# Reading an Interface: A Helical Minibinder on Pirin

The target is Pirin from *Fusobacterium necrophorum*; the sequence used may be only one domain of it. The binder is a 94-residue helical minibinder.

Target sequence: MKYQVEIKKEASKKFKKLDNSIKNILLSWIMKNLQNCSNPRAFGKALKGNLSDKWRYRVGDYRILVKIFTSNLNLSRLRSQDF

Starting binder sequence: GPFSADEFEIFYRTFLNMPDFQAEAMYNFATRQFRKQKRPSKSARRVFAKIKRAYEKKMAKAGGKGKKAAKAKLSKEEEEQLKGSKRFMKQALQ

Folding the sequences together gives this model.
């Protein structure tokens, strides 16, 4: 079984505001590692607590947050890493 | 609207990571986007040439002879995966 990435509206708005070089890096990473993947939990980390259906991945200075369903990864948020 | 050079570059890097069975459909999509341009920029022409070369590599890796006849019909799972990749690219670039 392969997972399909769906970019949710709030995350899509964030992607549209990104510089194209950053957008390129993030979208290429998602296509390589998440779109059509067999196991989205093979890497990244579960969010804190018992939210096992919520997963995060670090890509450069950004974090990609998804909610995992039976066959979909709902990319709900894109966050820059604050220092 | 027609793709910018930057959008073709994003497509190119994403295309490199797509499964080979999707290559023809996604290359046809990129070709249609390129042909929509009245006067493509030098950068857009250069990036589209990279996409074409990547497509040719994927087709050569597939063996070339006889493979077109063998791929007359995608499986249900392959059709769903192709549909998902098309939706992802539309969400990413539109």
């Amino acid at each position: 079984m392969k997972y399909q990435v769906e970019i949710k509206k709030e995350a899509s708005k964030k992607f549209k505001k990104l510089d194209n070089s950053i957008k390129n890096i993030l979208l290429s990473w998602i296509m390589k590692n998440l779109q059509n993947c067999s196991n989205p939990r093979a890497f990244g980390k579960a969010l804190k607590g018992n939210l096992s259906d919520k997963w995060r991945y670090r890509v450069g200075d950004y974090r990609i947050l998804v909610k995992i369903f039976t066959s979909n990864l709902n990319l709900s948020r894109l966050r820059s890493q604050d220092f | 609207g027609p793709f910018s050079a930057d959008e073709f570059e994003i497509f190119y890097r994403t295309f490199l990571n797509m499964p080979d069975f999707q290559a023809e459909a996604m290359y046809n999509f990129a070709t249609r986007q390129f042909r929509k341009q009245k006067r493509p920029s030098k950068s857009a022409r250069r990036v589209f040439a990279k996409i074409k070369r990547a497509y040719e590599k994927k087709m050569a890796k597939a063996g070339g002879k006889g493979k077109k006849a063998a791929k007359a019909k995608l499986s249900k799972e392959e059709e769903e995966q192709l549909k998902g990749s098309k939706r992802f690219m539309k969400q990413a670039l539109q």

Structures and outcomes here are computed, not measured: each reported effect rests on an interface score from a structure prediction model.

Two binder helices make most of the contact. Helix 1 runs along a target helix: the binder's Asp6 hydrogen-bonds to the target's Asn20, Arg13 packs against Asn24, Thr14 against Met31, and Asn17 against Lys32. Helix 5 covers the neighboring strand and the end of that target helix. Its Phe88 sits among the target's Val5, Ile7, Leu27, Ile30 and Met31, with Ala92 beside Leu27. At the edges, the binder's Ser85 hydrogen-bonds to Asn36, and the side chain of Gln91 to the backbone of Ile7.

## Trial 1: Asn17 to Val

Would the binder bind better or worse after Asn17 to Val, near the end of helix 1?

Better, by prediction. Asn17 packs against the target's Lys32; Val17 keeps that contact and adds Met31. The binder's Met89 also comes to rest on Met31. A likely reason is that a nonpolar side chain suits Met31 better than a polar one. Val17 is carried forward in the running best.

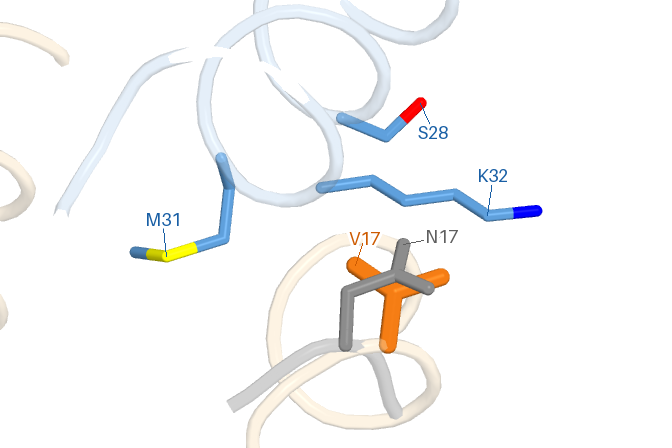
Asn17 to Val in close-up, with the old side chain gray, the new one orange, and the target's Ser28, Met31 and Lys32 blue. Here and below, any dashes link polar atoms that lie close in one sampled model; a bond that most other predictions lack is treated as absent in the text.

## Trial 2: Ala92 to Leu

Is Ala92 to Leu, on helix 5, expected to increase the affinity of the binder for the target?

No; a decrease is expected. Ala92 packs against the target's Leu27, and Leu92 reaches both Leu27 and Ile7. The added nonpolar contact does not explain the loss; perhaps the larger side chain is hard to accommodate here. The running best keeps Ala92.

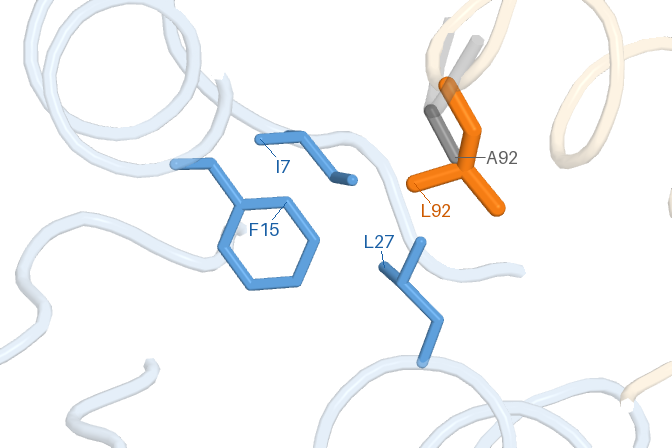
Ala92 to Leu in close-up, with the target's Ile7, Phe15 and Leu27.

## Trial 3: Ser85 to Met, with Gln94 to Tyr

What do Ser85 to Met and Gln94 to Tyr, made together, do to the binding of the binder?

They are predicted to impair it severely, and the model no longer places the binder with confidence. In the running best, Ser85 hydrogen-bonds to the target's Asn36, while Gln94, in the loop after helix 5, only grazes Lys16. Met cannot replace the hydrogen bond from the serine side chain, which may contribute, but the pair cannot be untangled. Neither change is kept.

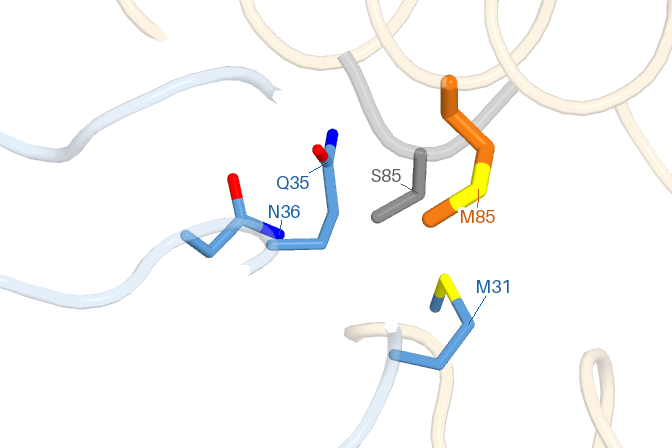
Ser85 to Met in close-up, with the target's Met31, Gln35 and Asn36.

## Trial 4: Gln81 to Asp, with Ser85 to Ile

Does the pair Gln81 to Asp and Ser85 to Ile weaken the interaction between the binder and the target?

Yes, the model expects a much weaker interaction, again without a reliable placement. Gln81 packs against the target's Lys2 and Asn36, and its backbone hydrogen-bonds to Asn36; Ser85 bonds to the same asparagine. Ile85 has no polar group in its side chain to offer Asn36, a possible part of the loss. The share due to Asp81 is unknown. Both original residues stay.

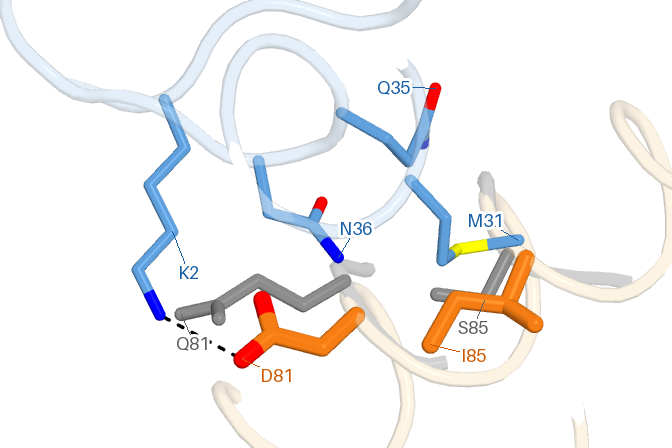
Gln81 to Asp and Ser85 to Ile in close-up, with the target's Lys2, Met31, Gln35 and Asn36.

## Trial 5: Thr14 to Val

Would the binder bind better or worse after Thr14 to Val, in the middle of the helix 1 contact?

Better, according to the model. Thr14 packs against the target's Met31; Val14, similar in size but without the hydroxyl, packs against Leu27 as well. Nearby, Val17 gains contact with Ser28, while Met89 leaves Met31. The nonpolar side chain probably suits Leu27 and Met31 better. Val14 joins Val17 in the running best.

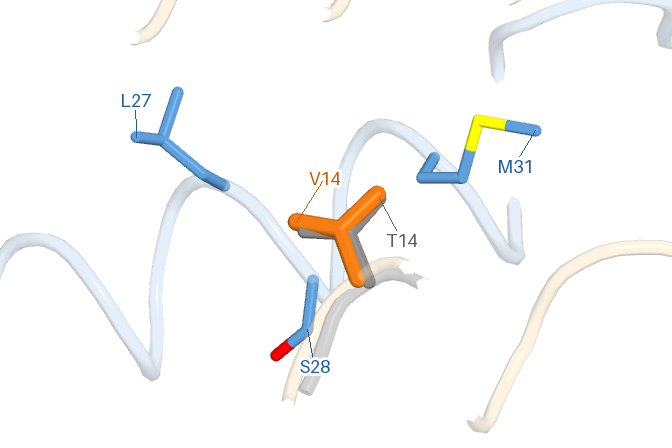
Thr14 to Val in close-up, with the target's Leu27, Ser28 and Met31.

## Trial 6: Ala92 to Leu, with Val14 present

Is Ala92 to Leu expected to increase the affinity of the binder for the target now that Val14 is in place?

No; a decrease is expected. Both Ala92 and Leu92 pack against the target's Leu27, so the larger side chain gains no new partner. The contacts alone do not account for the loss, though extra bulk remains a plausible cause. Ala92 stays.

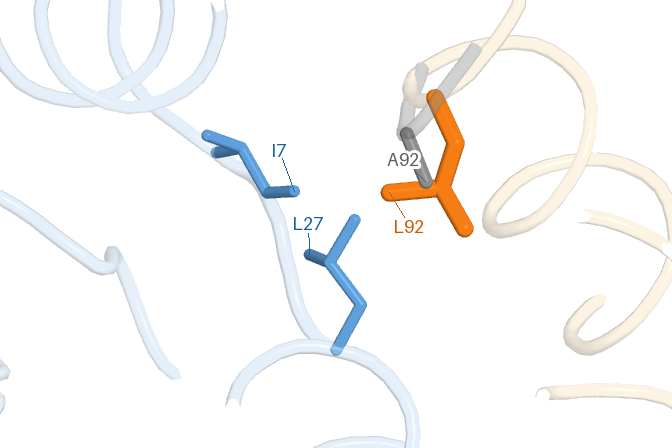
Ala92 to Leu in close-up, with the target's Ile7 and Leu27.

## Trial 7: Gly84 to Arg

What does Gly84 to Arg, on helix 5, do to the binding of the binder?

It is predicted to impair binding severely, leaving no trustworthy placement. Gly84 has no side chain, and its backbone hydrogen-bonds to the target's Gln35. Arginine puts a long, charged side chain at this close approach, and there is probably too little room for it. The running best keeps Gly84.

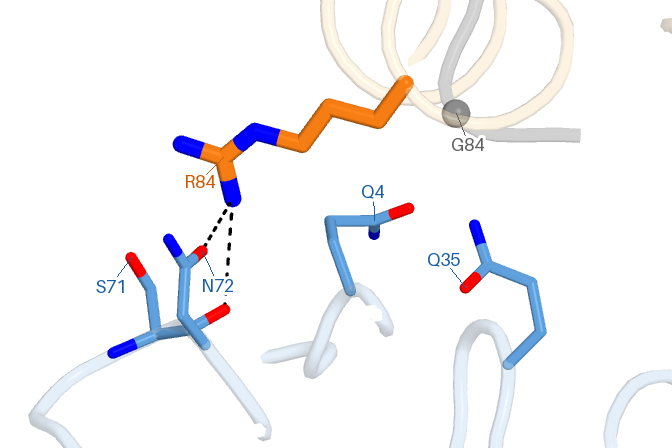
Gly84 to Arg in close-up, with the target's Gln4, Gln35, Ser71 and Asn72.

## Trial 8: Arg13 to Asn, with Ala92 to Arg

Does the pair Arg13 to Asn and Ala92 to Arg weaken the interaction between the binder and the target?

Yes, by a large margin in the prediction. Asn13 still packs against the target's Asn24, and its backbone gains a hydrogen bond to Ser28. Arg92 packs against Ile7 and Leu27, where Ala92 meets only Leu27. Elsewhere, the binder's Arg87 loses its salt bridge with Glu6. A charged group beside Ile7 and Leu27 may be costly, but the two changes are not separated. Neither is carried forward.

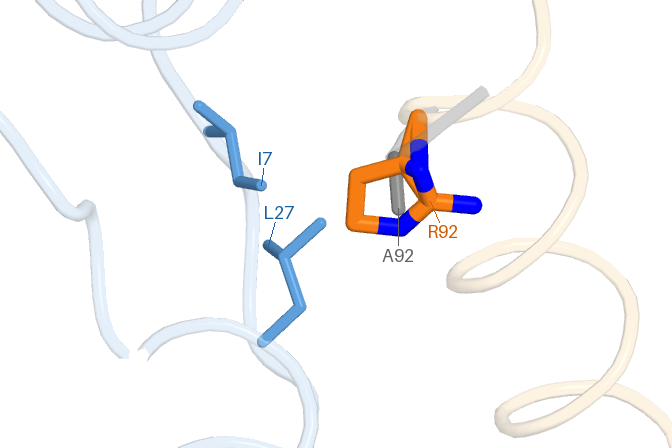
Ala92 to Arg in close-up, with the target's Ile7 and Leu27.

## Trial 9: Pro19 to Phe, with Phe88 to Leu

Would the binder bind better or worse after Pro19 to Phe and Phe88 to Leu together?

Far worse, the model predicts. Phe88 packs against the target's Val5, Ile7, Leu27, Ile30, Met31 and Gln35; Leu88 loses Leu27 and Ile30. Phe19, in the loop after helix 1, now packs against Asn36, while the backbone hydrogen bonds from Gln81 to Asn36 and from Gly84 to Gln35 disappear. The smaller Leu88 probably fills the site less well, though Phe19 may share the blame. Pro19 and Phe88 remain.

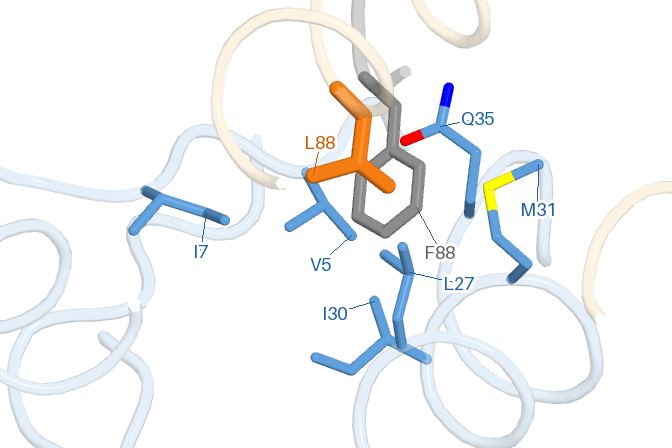
Phe88 to Leu in close-up, with the target's Val5, Ile7, Leu27, Ile30, Met31 and Gln35.

## Trial 10: Val14 to Phe

Is Val14 to Phe expected to increase the affinity of the binder for the target?

No; a large decrease is expected. Val14 packs against the target's Leu27 and Met31, but Phe14 keeps only Met31. Its neighbors suffer too: Val17 loses Ser28 and Lys32, and Met18 loses Met31. Phenylalanine is nonpolar like valine, so its greater size is the likelier problem. Val14 stays in the running best.

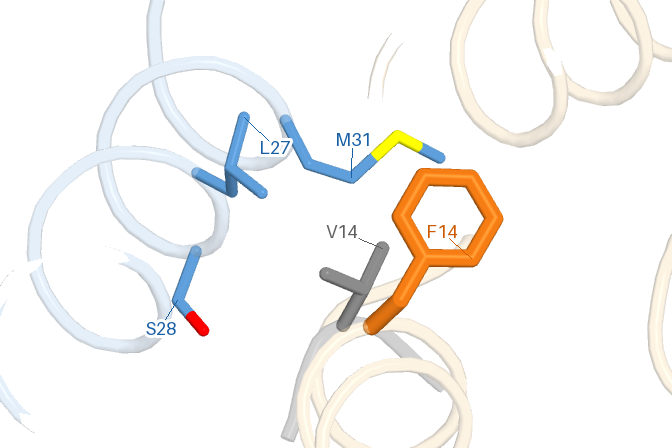
Val14 to Phe in close-up, with the target's Leu27, Ser28 and Met31.

## Trial 11: Arg13 to Met, with Gln22 to His

What do Arg13 to Met and Gln22 to His do to the binding of the binder?

Together they are predicted to enhance it. Met13 packs against the target's Asn24, as Arg13 does. Residue 22, on helix 2, makes only marginal contact before and after. Met89 regains Met31, but Gly84's backbone bond to Gln35 and Arg87's salt bridge with Glu6 are lost. These contacts do not clearly explain the gain, and neither change can claim it alone. Both enter the running best.

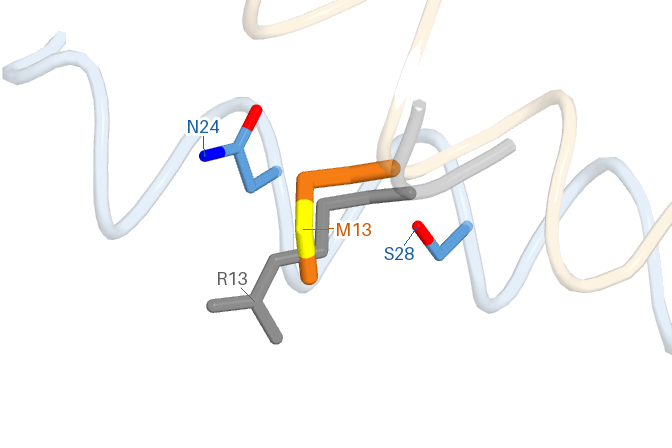
Arg13 to Met in close-up, with the target's Asn24 and Ser28.

## Trial 12: Ala92 to Leu, with Met13 present

Does Ala92 to Leu weaken the interaction between the binder and the target in this newer background?

Yes, a weaker interaction is predicted. Leu92 packs against the target's Ile7, Phe15 and Leu27, and its backbone hydrogen-bonds to Ser12. Met13 gains Asn20, Lys23 and Leu27. Yet Asp6 loses its hydrogen bond and packing with Asn20, and Gln81 loses Lys2. The larger side chain may cost more in displaced contacts than it earns. Ala92 is retained.

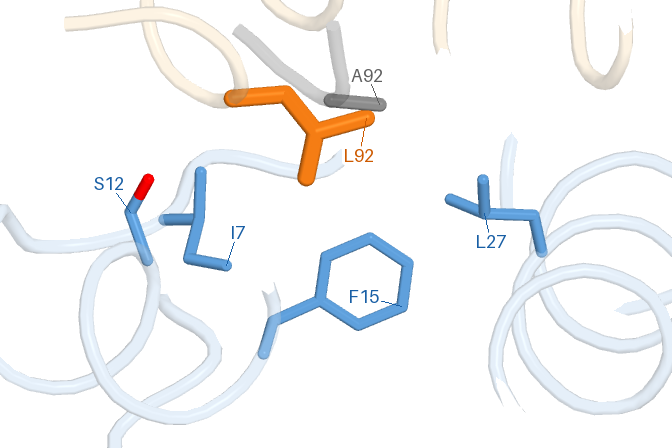
Ala92 to Leu in close-up, with the target's Ile7, Ser12, Phe15 and Leu27.

## Trial 13: Val17 to Gln, with Ser85 to Gln

Would the binder bind better or worse after Val17 and Ser85 both become Gln?

Far worse, by prediction. Val17 packs against the target's Ser28, Met31 and Lys32, whereas Gln17 only skims them. Gln85 packs against Met31 but gives up Ser85's hydrogen bond to Asn36. New backbone hydrogen bonds from Gln91 to Ser12 and Gln94 to Lys16 do not rescue the design. Gln17's polarity may suit Met31 poorly, but the pair leaves each share uncertain. Val17 and Ser85 stay.

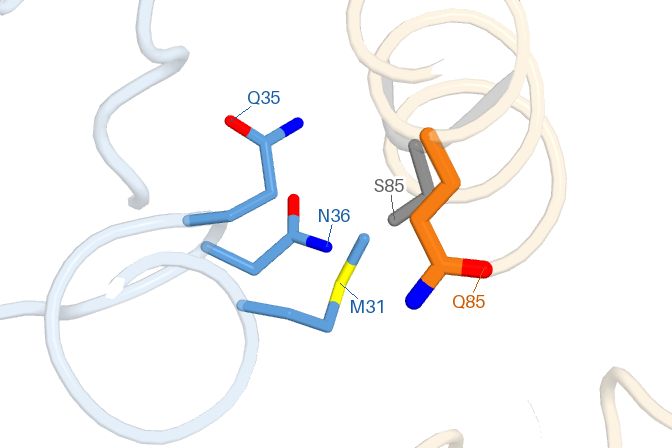
Ser85 to Gln in close-up, with the target's Met31, Gln35 and Asn36.

## Trial 14: Glu9 to Gln

Is Glu9 to Gln, on helix 1, expected to increase the affinity of the binder for the target?

No; essentially no change is expected. Either residue just brushes the target's Asn24. Removing the negative charge probably matters little where contact is so slight. The running best keeps Glu9.

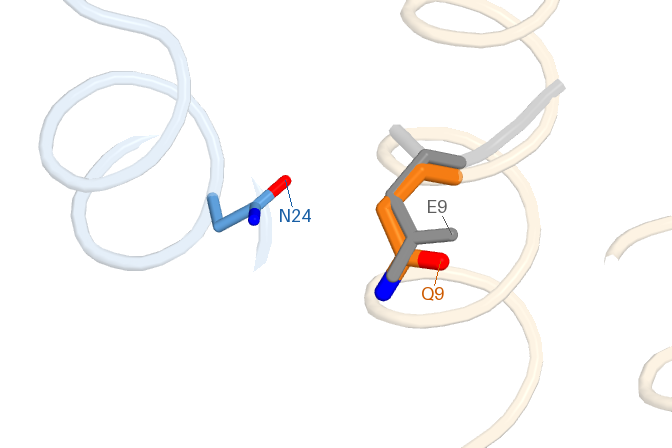
Glu9 to Gln in close-up, with the target's Asn24.

## Trial 15: Met13 to Thr, with Phe88 to Ala

What do Met13 to Thr and Phe88 to Ala do to the binding of the binder?

The prediction is severe impairment. Thr13 keeps its packing against the target's Asn24 and adds a hydrogen bond to it. Phe88 packs against Val5, Ile7, Ile30 and Met31, but Ala88 has only faint contact with Val5, Ile7 and Met31. Val17 also loses Ser28 and Met31. Loss of the large aromatic side chain is a likely contributor, though not an isolated one. Met13 and Phe88 remain.

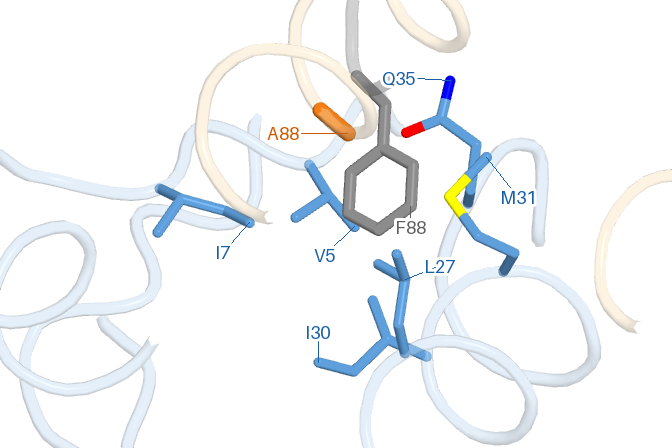
Phe88 to Ala in close-up, with the target's Val5, Ile7, Leu27, Ile30, Met31 and Gln35.

## Trial 16: Gly84 to Ser, with Gln94 to Asp

Does the pair Gly84 to Ser and Gln94 to Asp weaken the interaction between the binder and the target?

Yes, the predicted weakening is large. Ser84 hydrogen-bonds to the target's Gln4 and Gln35, where Gly84 makes only light contact. But Ser85 switches its hydrogen bond from Asn36 to Gln35, and Met89 loses Met31. Even a small added side chain may disturb this close approach; Asp94, still only grazing Lys16, may also play a part. Both changes are dropped.

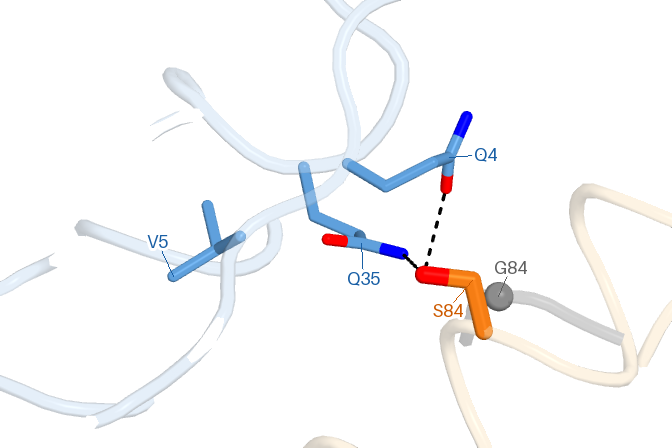
Gly84 to Ser in close-up, with the target's Gln4, Val5 and Gln35.

## Trial 17: Gly84 to Thr

Would the binder bind better or worse after Gly84 to Thr alone?

Far worse, the model suggests. Thr84 hydrogen-bonds to the target's Gln4 and Gln35 and packs against Gln4, and Ile10 gains Asn20 and Asn24. On contacts alone this looks favorable, so they do not explain the result. The likeliest reading is that a side chain takes up space the interface needs. Gly84 stays.

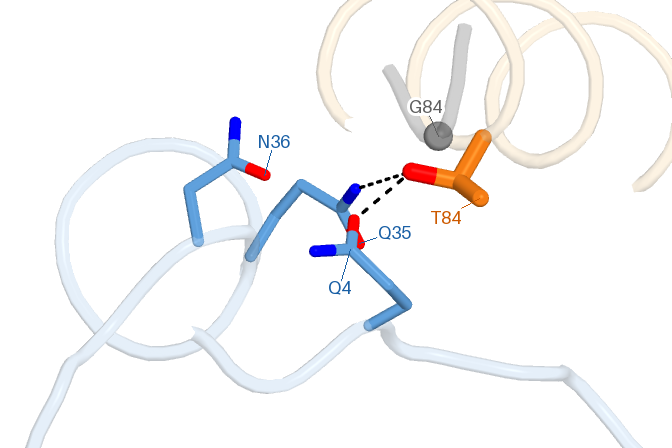
Gly84 to Thr in close-up, with the target's Gln4, Gln35 and Asn36.

## Trial 18: Val17 to Ala, with Gln37 to His

Are Val17 to Ala and Gln37 to His expected to increase the affinity of the binder for the target?

Yes, an increase is expected from the pair. Ala17 still packs against the target's Ser28, Met31 and Lys32. Residue 37, in a loop, has no steady target contact either way. Gly84's backbone regains its hydrogen bond to Gln35, and Ser85 gains packing on Met31, while Phe88 trades Ile7 for Gln35. Small, nonpolar Ala17 may allow a closer fit, but the credit belongs to the pair. Both changes join the running best.

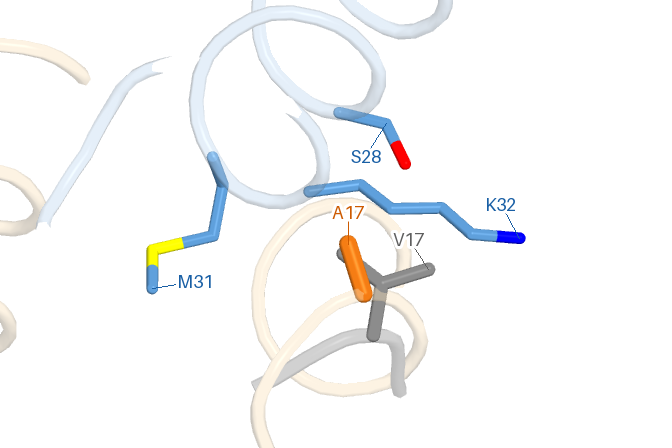
Val17 to Ala in close-up, with the target's Ser28, Met31 and Lys32.

## Trial 19: Phe88 to His, with Gln94 to Asn

What do Phe88 to His and Gln94 to Asn do to the binding of the binder?

They are predicted to impair it severely, with no dependable placement. Phe88 packs against the target's Val5, Ile30, Met31 and Gln35; Gln94 barely reaches Lys16 and Lys23. Histidine is aromatic but smaller and more polar, probably a poor match for this largely nonpolar site. Asn94's share is unresolved. Neither change is kept.

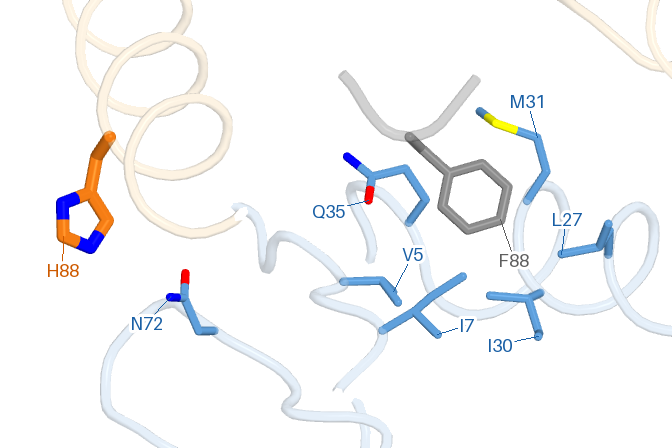
Phe88 to His in close-up, laid onto the earlier design's pose, with the target's Val5, Ile7, Leu27, Ile30, Met31, Gln35 and Asn72.

## The best design and what this target wants

The overall best is the design from trial 18, carrying Met13, Val14, Ala17, His22 and His37. It is predicted to be far better than the start.

Final binder sequence: GPFSADEFEIFYMVFLAMPDFHAEAMYNFATRQFRKHKRPSKSARRVFAKIKRAYEKKMAKAGGKGKKAAKAKLSKEEEEQLKGSKRFMKQALQ

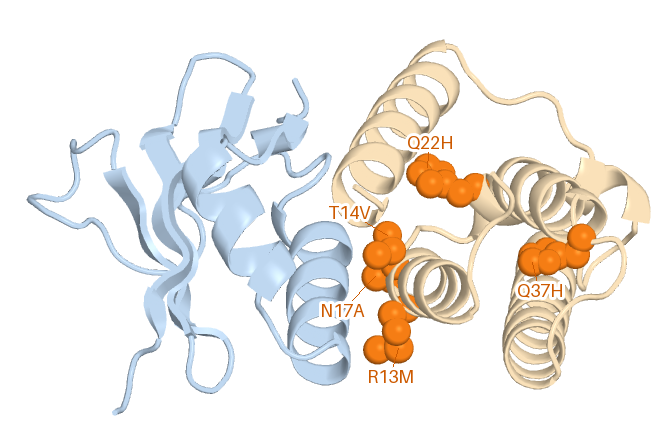
The whole final complex, with the target pale blue, the binder pale orange, and side chains that differ from the start as orange spheres.

The predictions favor a compact, nonpolar face on helix 1. Position 14 does best with valine against the target's Leu27 and Met31; threonine is poorer and phenylalanine too much. Position 17 favors small nonpolar residues near Met31, though alanine's gain came alongside His37. Met13 is favored together with His22, with their shares unknown.

On helix 5, the predictions favor keeping Phe88 as the large aromatic anchor among Val5, Ile30 and Met31. Leucine, alanine and histidine all accompany large losses, though always with a second change. Ala92 should stay small: leucine is worse in three backgrounds, and arginine fares badly in a pair. Gly84 should stay glycine, since arginine and threonine each fail alone, even when threonine adds hydrogen bonds.

Around the edge, polar partners look useful: Ser85 and Gln81 with Asn36, Gln91 with the backbone of Val5 and Ile7, and Asp6 with Asn20. Every replacement of Ser85 coincides with a large loss, but never by itself. Position 9 appears tolerant. Above all, the predictions warn against judging a change by added contacts alone: fit matters too.